# Substitutions in a nanobody against a Nocardioides CdiI immunity protein domain

The target was a CdiI immunity protein domain-containing protein from unclassified Nocardioides: MIADEHPVLRTLLAAYLDQSVGEMSQAERIAEFVDTNDSSVVRQALADLDAVLSRPDPPTEEVQRLANHRLPDDTSTTAWLDSIRQAISTHSGVVEQSEPPGEGDGPRR

The starting nanobody was: DVQLQESGGGLVQAGGSLRLSCAASGSISSFRMLGWWRQAPGKEREFVARILSSGIKALADSVKGRFTISIDSAENTLALQMNRLKPEDTAVYYCFAAESEEYWGQGTQVTVSS

The predicted pose of the binder on its target:
């Protein structure tokens, strides 16, 4: 589960993406996380998200508790977590390590 | 509206292989999530495999090592390669795509005989 296996992701969800506090947009919260943490922490958050998103079932109830965010089903949870991953990657410039780096993250030809 | 159409289902003996394809009327690479679900008679629909726009893949434990999900961007199709099929894989298989809304195909029957 996230709390035991992915402490950086736990911090991202509970401290930055808690929907019950503040009036910052999700984009602003993600920018704050990326801008206030070392690149090693940002890379670990992406690795944690990759690990969670590679599982058959997302931890929907845990995500809802950590982020105080209503997610009605596993599809919504998976899509939301993936949108966070993509936003972190785009804002920080960190890309997936399984593909060669290029001038962008476009499809291979 | 997006339309999804599955193909490649049929009858196969246990141990055999099938390849399912799902064609989309729009660009398949534009979806946040693509996948396959299946429903056996009298059971709830269950997850089989998913691929996210980020490229991350997930498979149900019951099919890991036997099924592979992929996107063919040139053909604009989602594929499910099913190897070492078992009678318990018998189901209607549905293509699924999600963006802001969820889109489902009509399903294709896969029947695995012993």
């Amino acid at each position: 589960m996230i709390a035991d296996e992915h402490p950086v992701l736990r911090t991202l969800l509970a401290a930055y993406l808690d929907q019950s506090v503040g009036e910052m947009s999700q984009a602003e919260r993600i920018a704050e996380f990326v801008d206030t943490n070392d690149s090693s922490v940002v890379r670990q958050a992406l690795a944690d998200l990759d690990a969670v998103l590679s599982r058959p079932d997302p931890p929907t109830e845990e995500v809802q508790r950590l982020a105080n965010h209503r997610l009605p089903d596993d599809t919504s949870t998976t899509a939301w977590l993936d949108s966070i991953r993509q936003a972190i990657s785009t804002h920080s410039g960190v890309v997936e390590q399984s593909e060669p780096p290029g001038e962008g993250d476009g499809p291979r030809r | 509206d997006v339309q999804l159409q599955e193909s490649g289902g049929g009858l196969v003996q246990a141990g055999g292989s099938l390849r399912l394809s799902c064609a989309a009327s729009g660009s398949i690479s534009s979806f946040r999530m693509l996948g396959w679900w299946r429903q056996a008679p009298g059971k709830e629909r269950e997850f089989v495999a998913r691929i996210l726009s980020s490229g991350i893949k997930a498979l149900a434990d019951s099919v890991k090592g036997r099924f592979t999900i992929s996107i063919d961007s040139a053909e604009n199709t989602l594929a499910l390669q099913m190897n070492r099929l078992k009678p318990e894989d018998t189901a209607v298989y549905y293509c699924f795509a999600a963006e802001s809304e969820e889109y489902w195909g009509q399903g294709t029957q896969v029947t695995v005989s012993s």

The site comprised target helix residues Asp50, Leu53, Ser54, Thr75, Thr78, Ala79, Asp82, Arg85 and Gln86, plus loop residues Arg55, Pro56 and Asp73. Numbering is sequential along each chain, rather than by an antibody scheme, and all substitutions were in the binder. The complexes were modelled, so structures and binding outcomes alike are predictions, not measurements.

## p.Arg32Ser/p.Ser53Gly

Arg32 in CDR1 had no consistent target contact, while Ser53 in CDR2 hydrogen-bonded to target Gln86. Bearing both substitutions, the binder was predicted to bind more strongly, and it became the parent sequence.

Ser32 grazed target Ala79, and Gly53 grazed target Asp82 and Gln86. Glycine may have let CDR2 settle against the helix, although neither substitution was tested alone.

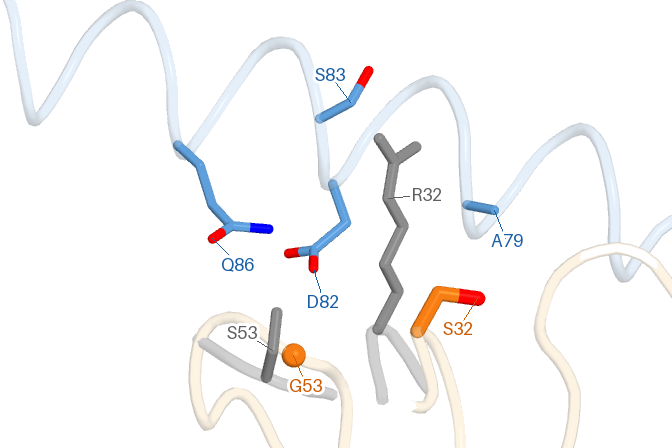
Here p.Arg32Ser/p.Ser53Gly is shown with old side chains gray, new ones orange, and target Ala79, Asp82, Ser83 and Gln86 blue. Throughout, dashed lines are the polar contacts of just the one model drawn; some don't hold up in repeat predictions, and the text doesn't count them.

## p.Ser32Thr/p.Leu52Phe

Ser32 brushed target Ala79, and Leu52 in CDR2 nestled against target Leu53, Thr78 and Asp82. Of the two sequences, the better predicted binder was by far the parent.

The variant could not be placed reliably on the target. A rigid ring may not have fitted the leucine's space, though threonine could also have contributed.

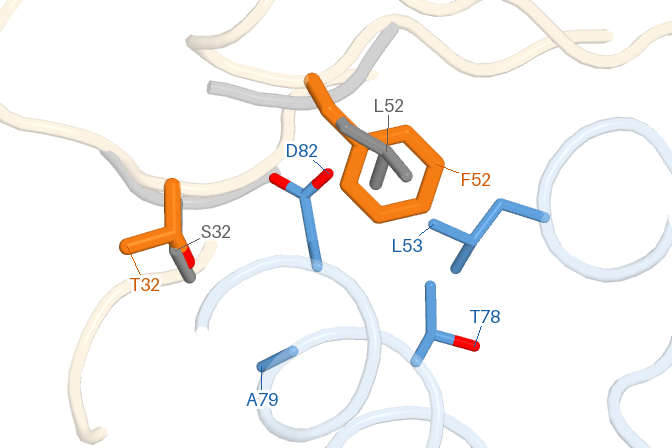
The p.Ser32Thr/p.Leu52Phe variant is overlaid on the parent pose beside target Leu53, Thr78, Ala79 and Asp82.

## p.Ala58Gln

Ala58 in CDR2 rested against target Ser54. When glutamine was introduced, predicted binding was greatly weakened.

No convincing binding mode emerged. Probably a methyl group fitted this close approach, whereas a longer polar side chain did not.

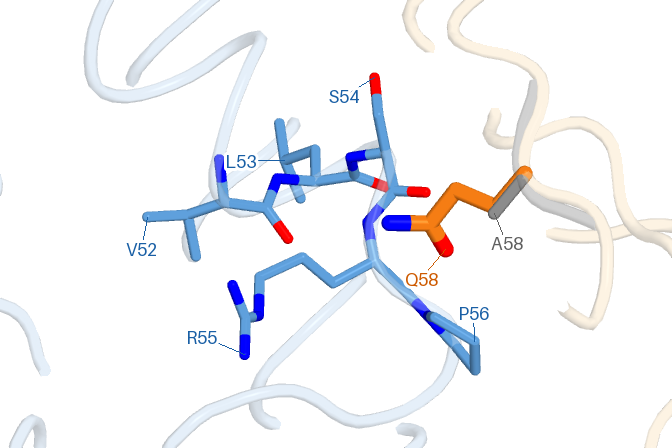
The p.Ala58Gln variant is overlaid on the parent pose beside target Leu53, Ser54, Arg55 and Pro56.

## p.Ile56Leu/p.Ala58Pro

Ile56 in CDR2 lay against target Asp50 and Leu53, and Ala58 against target Ser54. As for this variant, it was predicted to bind more loosely than the parent.

The binder shifted, with Leu56 retaining only target Leu53 and Pro58 still meeting target Ser54. Altered branching or proline's backbone constraint may have disturbed the fit.

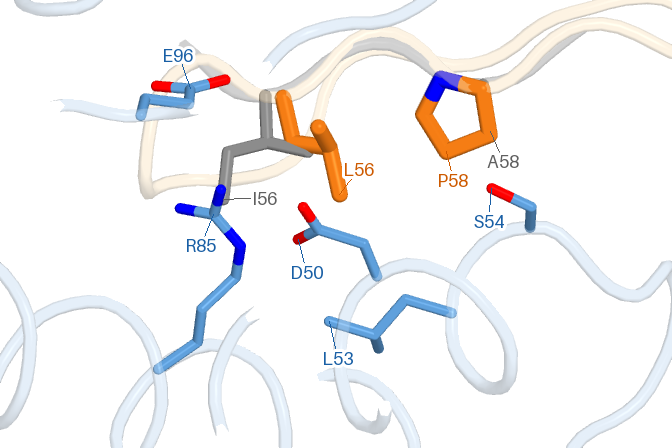
The parent is overlaid on the p.Ile56Leu/p.Ala58Pro pose near target Asp50, Leu53, Ser54 and Arg85.

## p.Arg50Pro/p.Leu59Tyr

In CDR2, Arg50 hydrogen-bonded to the backbone of target Leu53, Arg55 and Pro56, while Leu59 skimmed that proline. With these substitutions, the binder was expected to bind far less strongly.

Its position on the target was uncertain. Proline cannot donate arginine's hydrogen bonds and can distort a strand, making it the likelier cause.

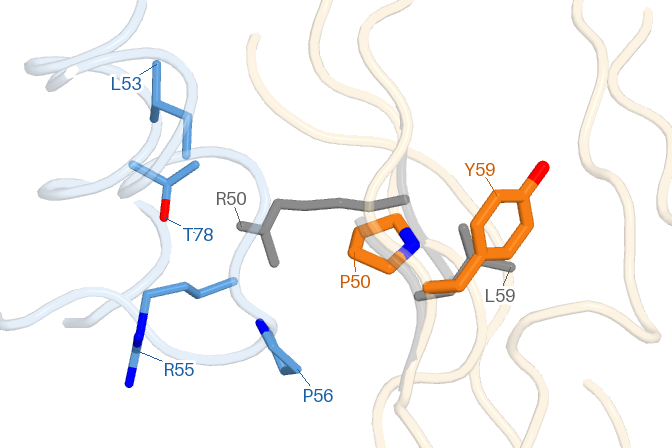
The p.Arg50Pro/p.Leu59Tyr variant is overlaid on the parent pose beside target Leu53, Arg55, Pro56 and Thr78.

## p.Arg50Asn/p.Leu52Ser

Arg50 held the target backbone, and Leu52 covered target Leu53, Thr78 and Asp82. Between parent and variant, the predictions strongly favored the parent.

No dependable complex resulted. Asparagine presumably lacked arginine's reach, and serine offered little of leucine's nonpolar surface; either loss might have sufficed.

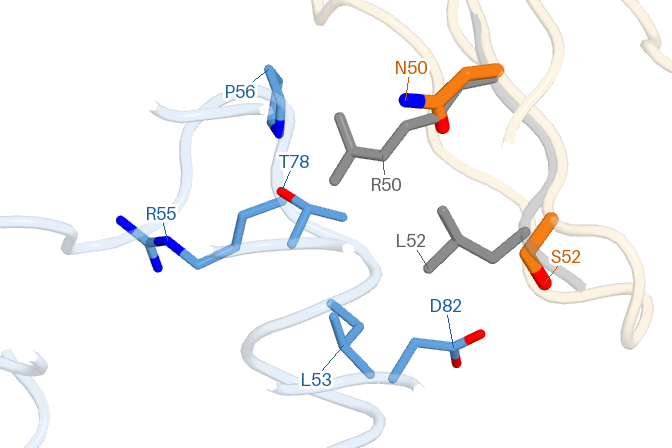
The p.Arg50Asn/p.Leu52Ser variant is overlaid on the parent pose beside target Leu53, Arg55, Pro56, Thr78 and Asp82.

## p.Ala98Leu

Ala98 in CDR3 only just reached target Thr75. When leucine was introduced, predicted binding improved, and the variant became the parent sequence.

Leu98 lightly touched target Thr75 and Ala79, while binder Glu102 lost its hydrogen bond to Thr75. Extra nonpolar surface against the helix may have helped, although such faint contacts explain the gain only partly.

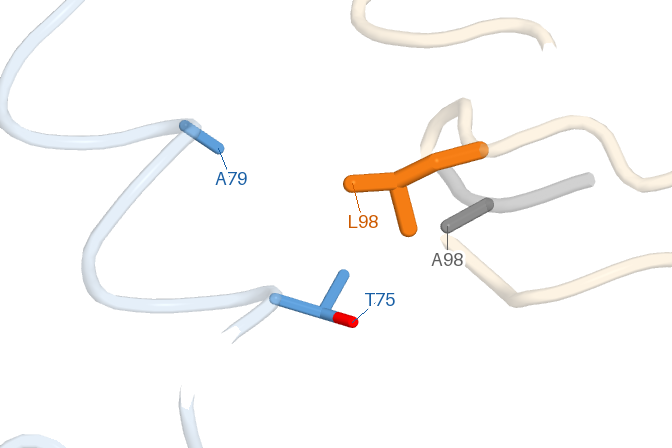
The p.Ala98Leu substitution is shown with target Thr75 and Ala79.

## p.Ser32Leu/p.Glu101Gly

In this parent, neither Ser32 nor CDR3's Glu101 contacted the target consistently. As for the variant, it was modelled to bind more tightly, and both substitutions were carried forward.

Neither new residue made a lasting contact. However, binder Leu98 now packed against target Thr75, while binder Arg50 lost its hydrogen bond to target Pro56 and its packing against target Thr78. The benefit may have been indirect, through loop shape or reduced negative charge facing an acidic target.

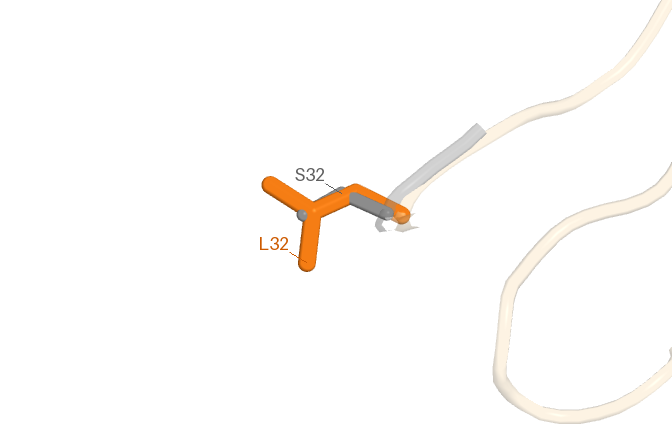
The p.Ser32Leu substitution is shown, with no target residue near enough to draw.

## p.Ser54Thr/p.Ala58Asn

Binder Ser54 hydrogen-bonded to target Asp82 through both backbone and side chain, and leaned on target Gln86. Ala58 skimmed target Leu53 through Pro56. Bearing these substitutions, the binder was predicted to bind much less strongly.

It found no well-defined placement. Threonine's methyl may have crowded the hydrogen bonds, or asparagine may have been too large at 58, as glutamine seemed to be.

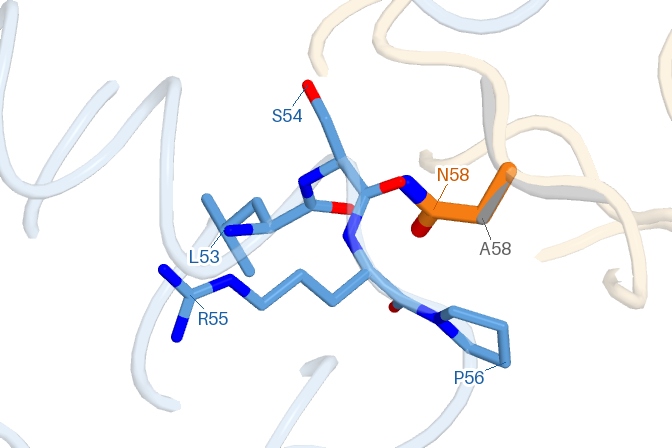
The p.Ala58Asn substitution is overlaid on the parent pose beside target Leu53, Ser54, Arg55 and Pro56.

## p.Arg50Lys/p.Gly55Ser

Arg50 still hydrogen-bonded to the backbone of target Leu53, while Gly55 in CDR2 had no regular partner. Of the two sequences, the parent was much the better predicted binder.

The variant gave no trustworthy complex. Lysine keeps the charge but lacks arginine's flat array of hydrogen-bond donors. Alternatively, the turn may have needed glycine's flexibility.

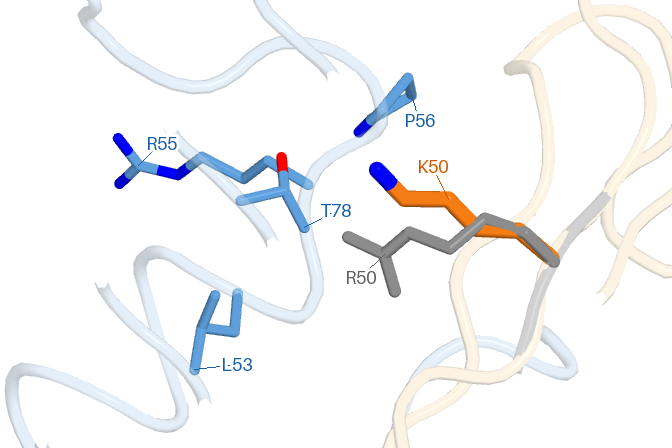
The p.Arg50Lys substitution is overlaid on the parent pose beside target Leu53, Arg55, Pro56 and Thr78.

## p.Ile56Val

Ile56 sat against target Asp50 and Leu53. When valine was introduced, predicted binding was essentially unchanged, so the parent was kept.

The pose shifted, and Val56 met target Leu53 and Arg85. The smaller beta-branched residue apparently exchanged one neighbor for another at little cost.

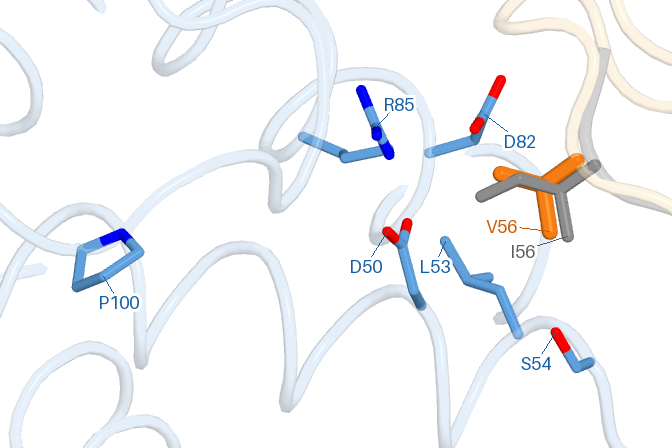
The p.Ile56Val substitution is shown with target Asp50, Leu53, Ser54 and Arg85.

## p.Ser54Leu/p.Ile56Arg

Binder Ser54 engaged target Asp82 and Gln86, and Ile56 covered target Asp50 and Leu53. As for this pair, the prediction was far looser binding.

No reliable pose was obtained. Leucine removed the hydroxyl that bonded to the aspartate, and arginine may have put unwelcome bulk and charge near target Arg85.

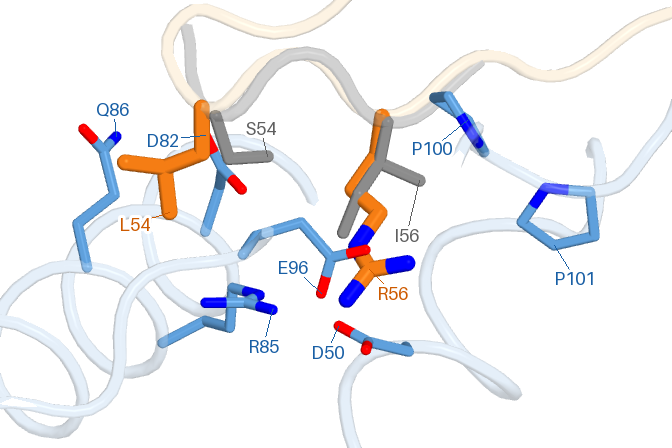
The p.Ser54Leu/p.Ile56Arg variant is overlaid on the parent pose beside target Asp50, Asp82, Arg85 and Gln86.

## p.Ile56Val/p.Ser100Asp

Ile56 contacted target Asp50 and Leu53, whereas Ser100 in CDR3 made no persistent contact. Bearing both substitutions, the binder had about the same predicted strength, and neither was retained.

In a shifted pose, Val56 met target Leu53, Ser54 and Arg85, and Asp100 remained unengaged. Binder Arg50 regained its contacts with target Pro56 and Thr78, without evident net benefit.

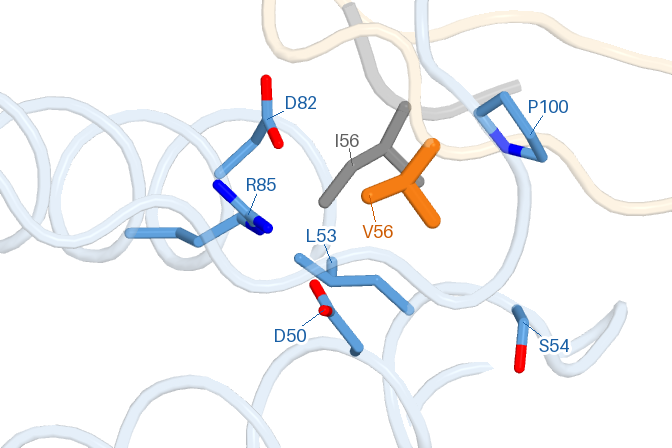
The p.Ile56Val substitution is shown among target Asp50, Leu53, Ser54, Asp82 and Arg85.

## p.Ser29Leu/p.Ile56Val

Ser29 in CDR1 had no stable partner, while Ile56 adjoined target Asp50 and Leu53. Of parent and variant, neither was the clearly better predicted binder, so the parent stayed.

The pose again moved, placing Val56 against target Leu53 and Arg85. Leu29 gained no lasting contact, which probably left its nonpolar surface unused.

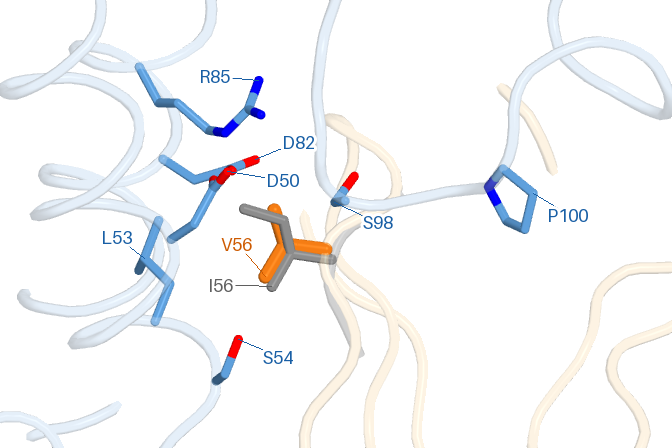
The p.Ile56Val substitution is shown near target Asp50, Leu53, Asp82 and Arg85.

## p.Leu52Tyr

Leu52 fitted among target Leu53, Thr78 and Asp82. When tyrosine was introduced, predicted binding was sharply weakened.

The variant could not be positioned with confidence. This single substitution supported the earlier suspicion that the space suited a branched aliphatic chain better than an aromatic ring.

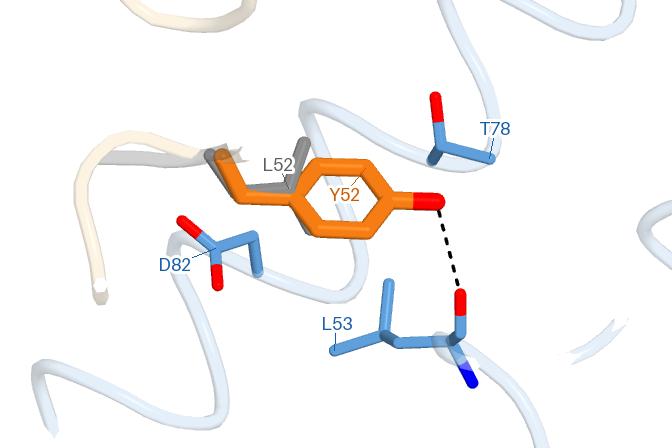
The p.Leu52Tyr variant is overlaid on the parent pose beside target Leu53, Thr78 and Asp82.

## p.Ser30Asp

Ser30 in CDR1 made no sustained target contact. As for the aspartate variant, it was expected to bind much like the parent and was not adopted.

Asp30 also lacked a partner, so its charge was probably too distant to matter.

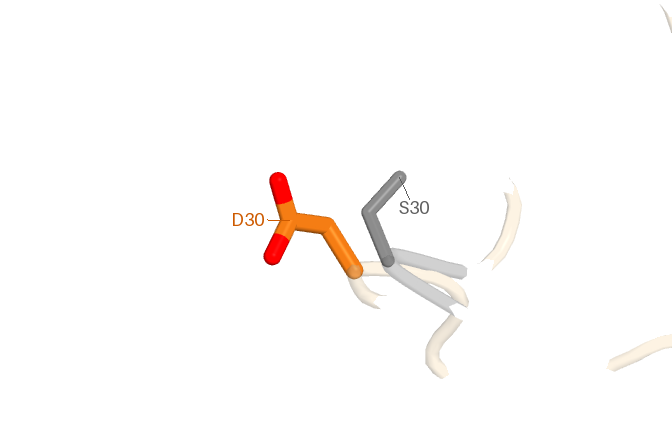
The p.Ser30Asp substitution is shown, with no target residue within drawing range.

## p.Ser54Tyr/p.Ile56Trp

Binder Ser54 bonded to target Asp82 and touched Gln86, while Ile56 rested on target Asp50 and Leu53. Bearing both aromatics, the binder was predicted to bind far less strongly.

No credible arrangement emerged. The rings probably overfilled a close-fitting surface, and tyrosine's distant hydroxyl was unlikely to replace serine's.

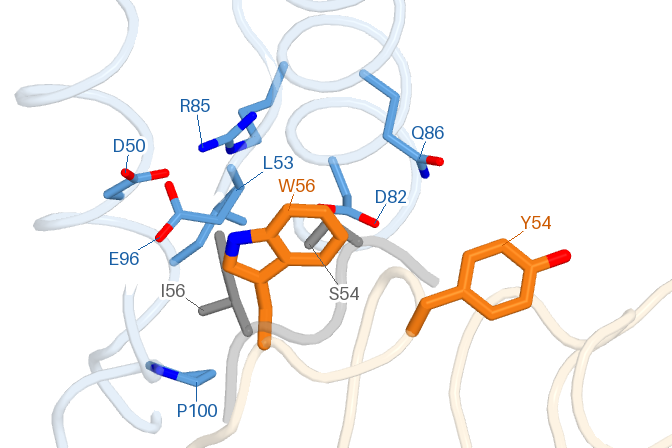
The p.Ser54Tyr/p.Ile56Trp variant is overlaid on the parent pose beside target Asp50, Leu53, Asp82, Arg85 and Gln86.

## The resulting design and the target's preferences

The best design carried p.Arg32Leu/p.Ser53Gly/p.Ala98Leu/p.Glu101Gly and was predicted to bind far better than the start, with a confidently modelled interface: DVQLQESGGGLVQAGGSLRLSCAASGSISSFLMLGWWRQAPGKEREFVARILGSGIKALADSVKGRFTISIDSAENTLALQMNRLKPEDTAVYYCFALESGEYWGQGTQVTVSS

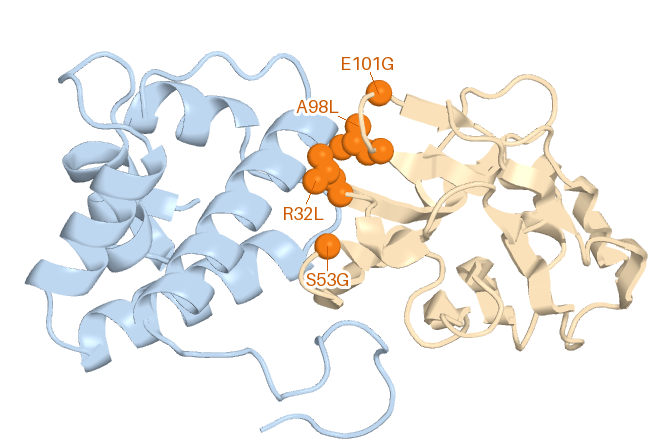
The whole final complex is shown with the target pale blue, the binder pale orange, and side chains differing from the start as orange spheres.

The predictions favored a closely fitting CDR2: Arg50 reaching the backbone of target Leu53, aliphatic Leu52 against target Leu53, Thr78 and Asp82, and compact Gly53 and Ser54 hydrogen-bonding to that aspartate. Binder position 56 accepted isoleucine or valine, and 58 did best as alanine.

Around this core, binder Met33 met target Thr75 and Thr78, and framework Phe47 met target Pro56, though neither was varied. Leucine was favored over alanine at binder position 98, beside target Thr75. Binder Glu102 remained near target Asp73, a possible repulsion left untested.

The predictions argued against aromatics at binder position 52 and glutamine at 58. Every variant replacing binder Arg50 or enlarging binder Ser54 also fared far worse, though always alongside another substitution. Overall, they favored preserving the core side chains and adjusting the residues around them.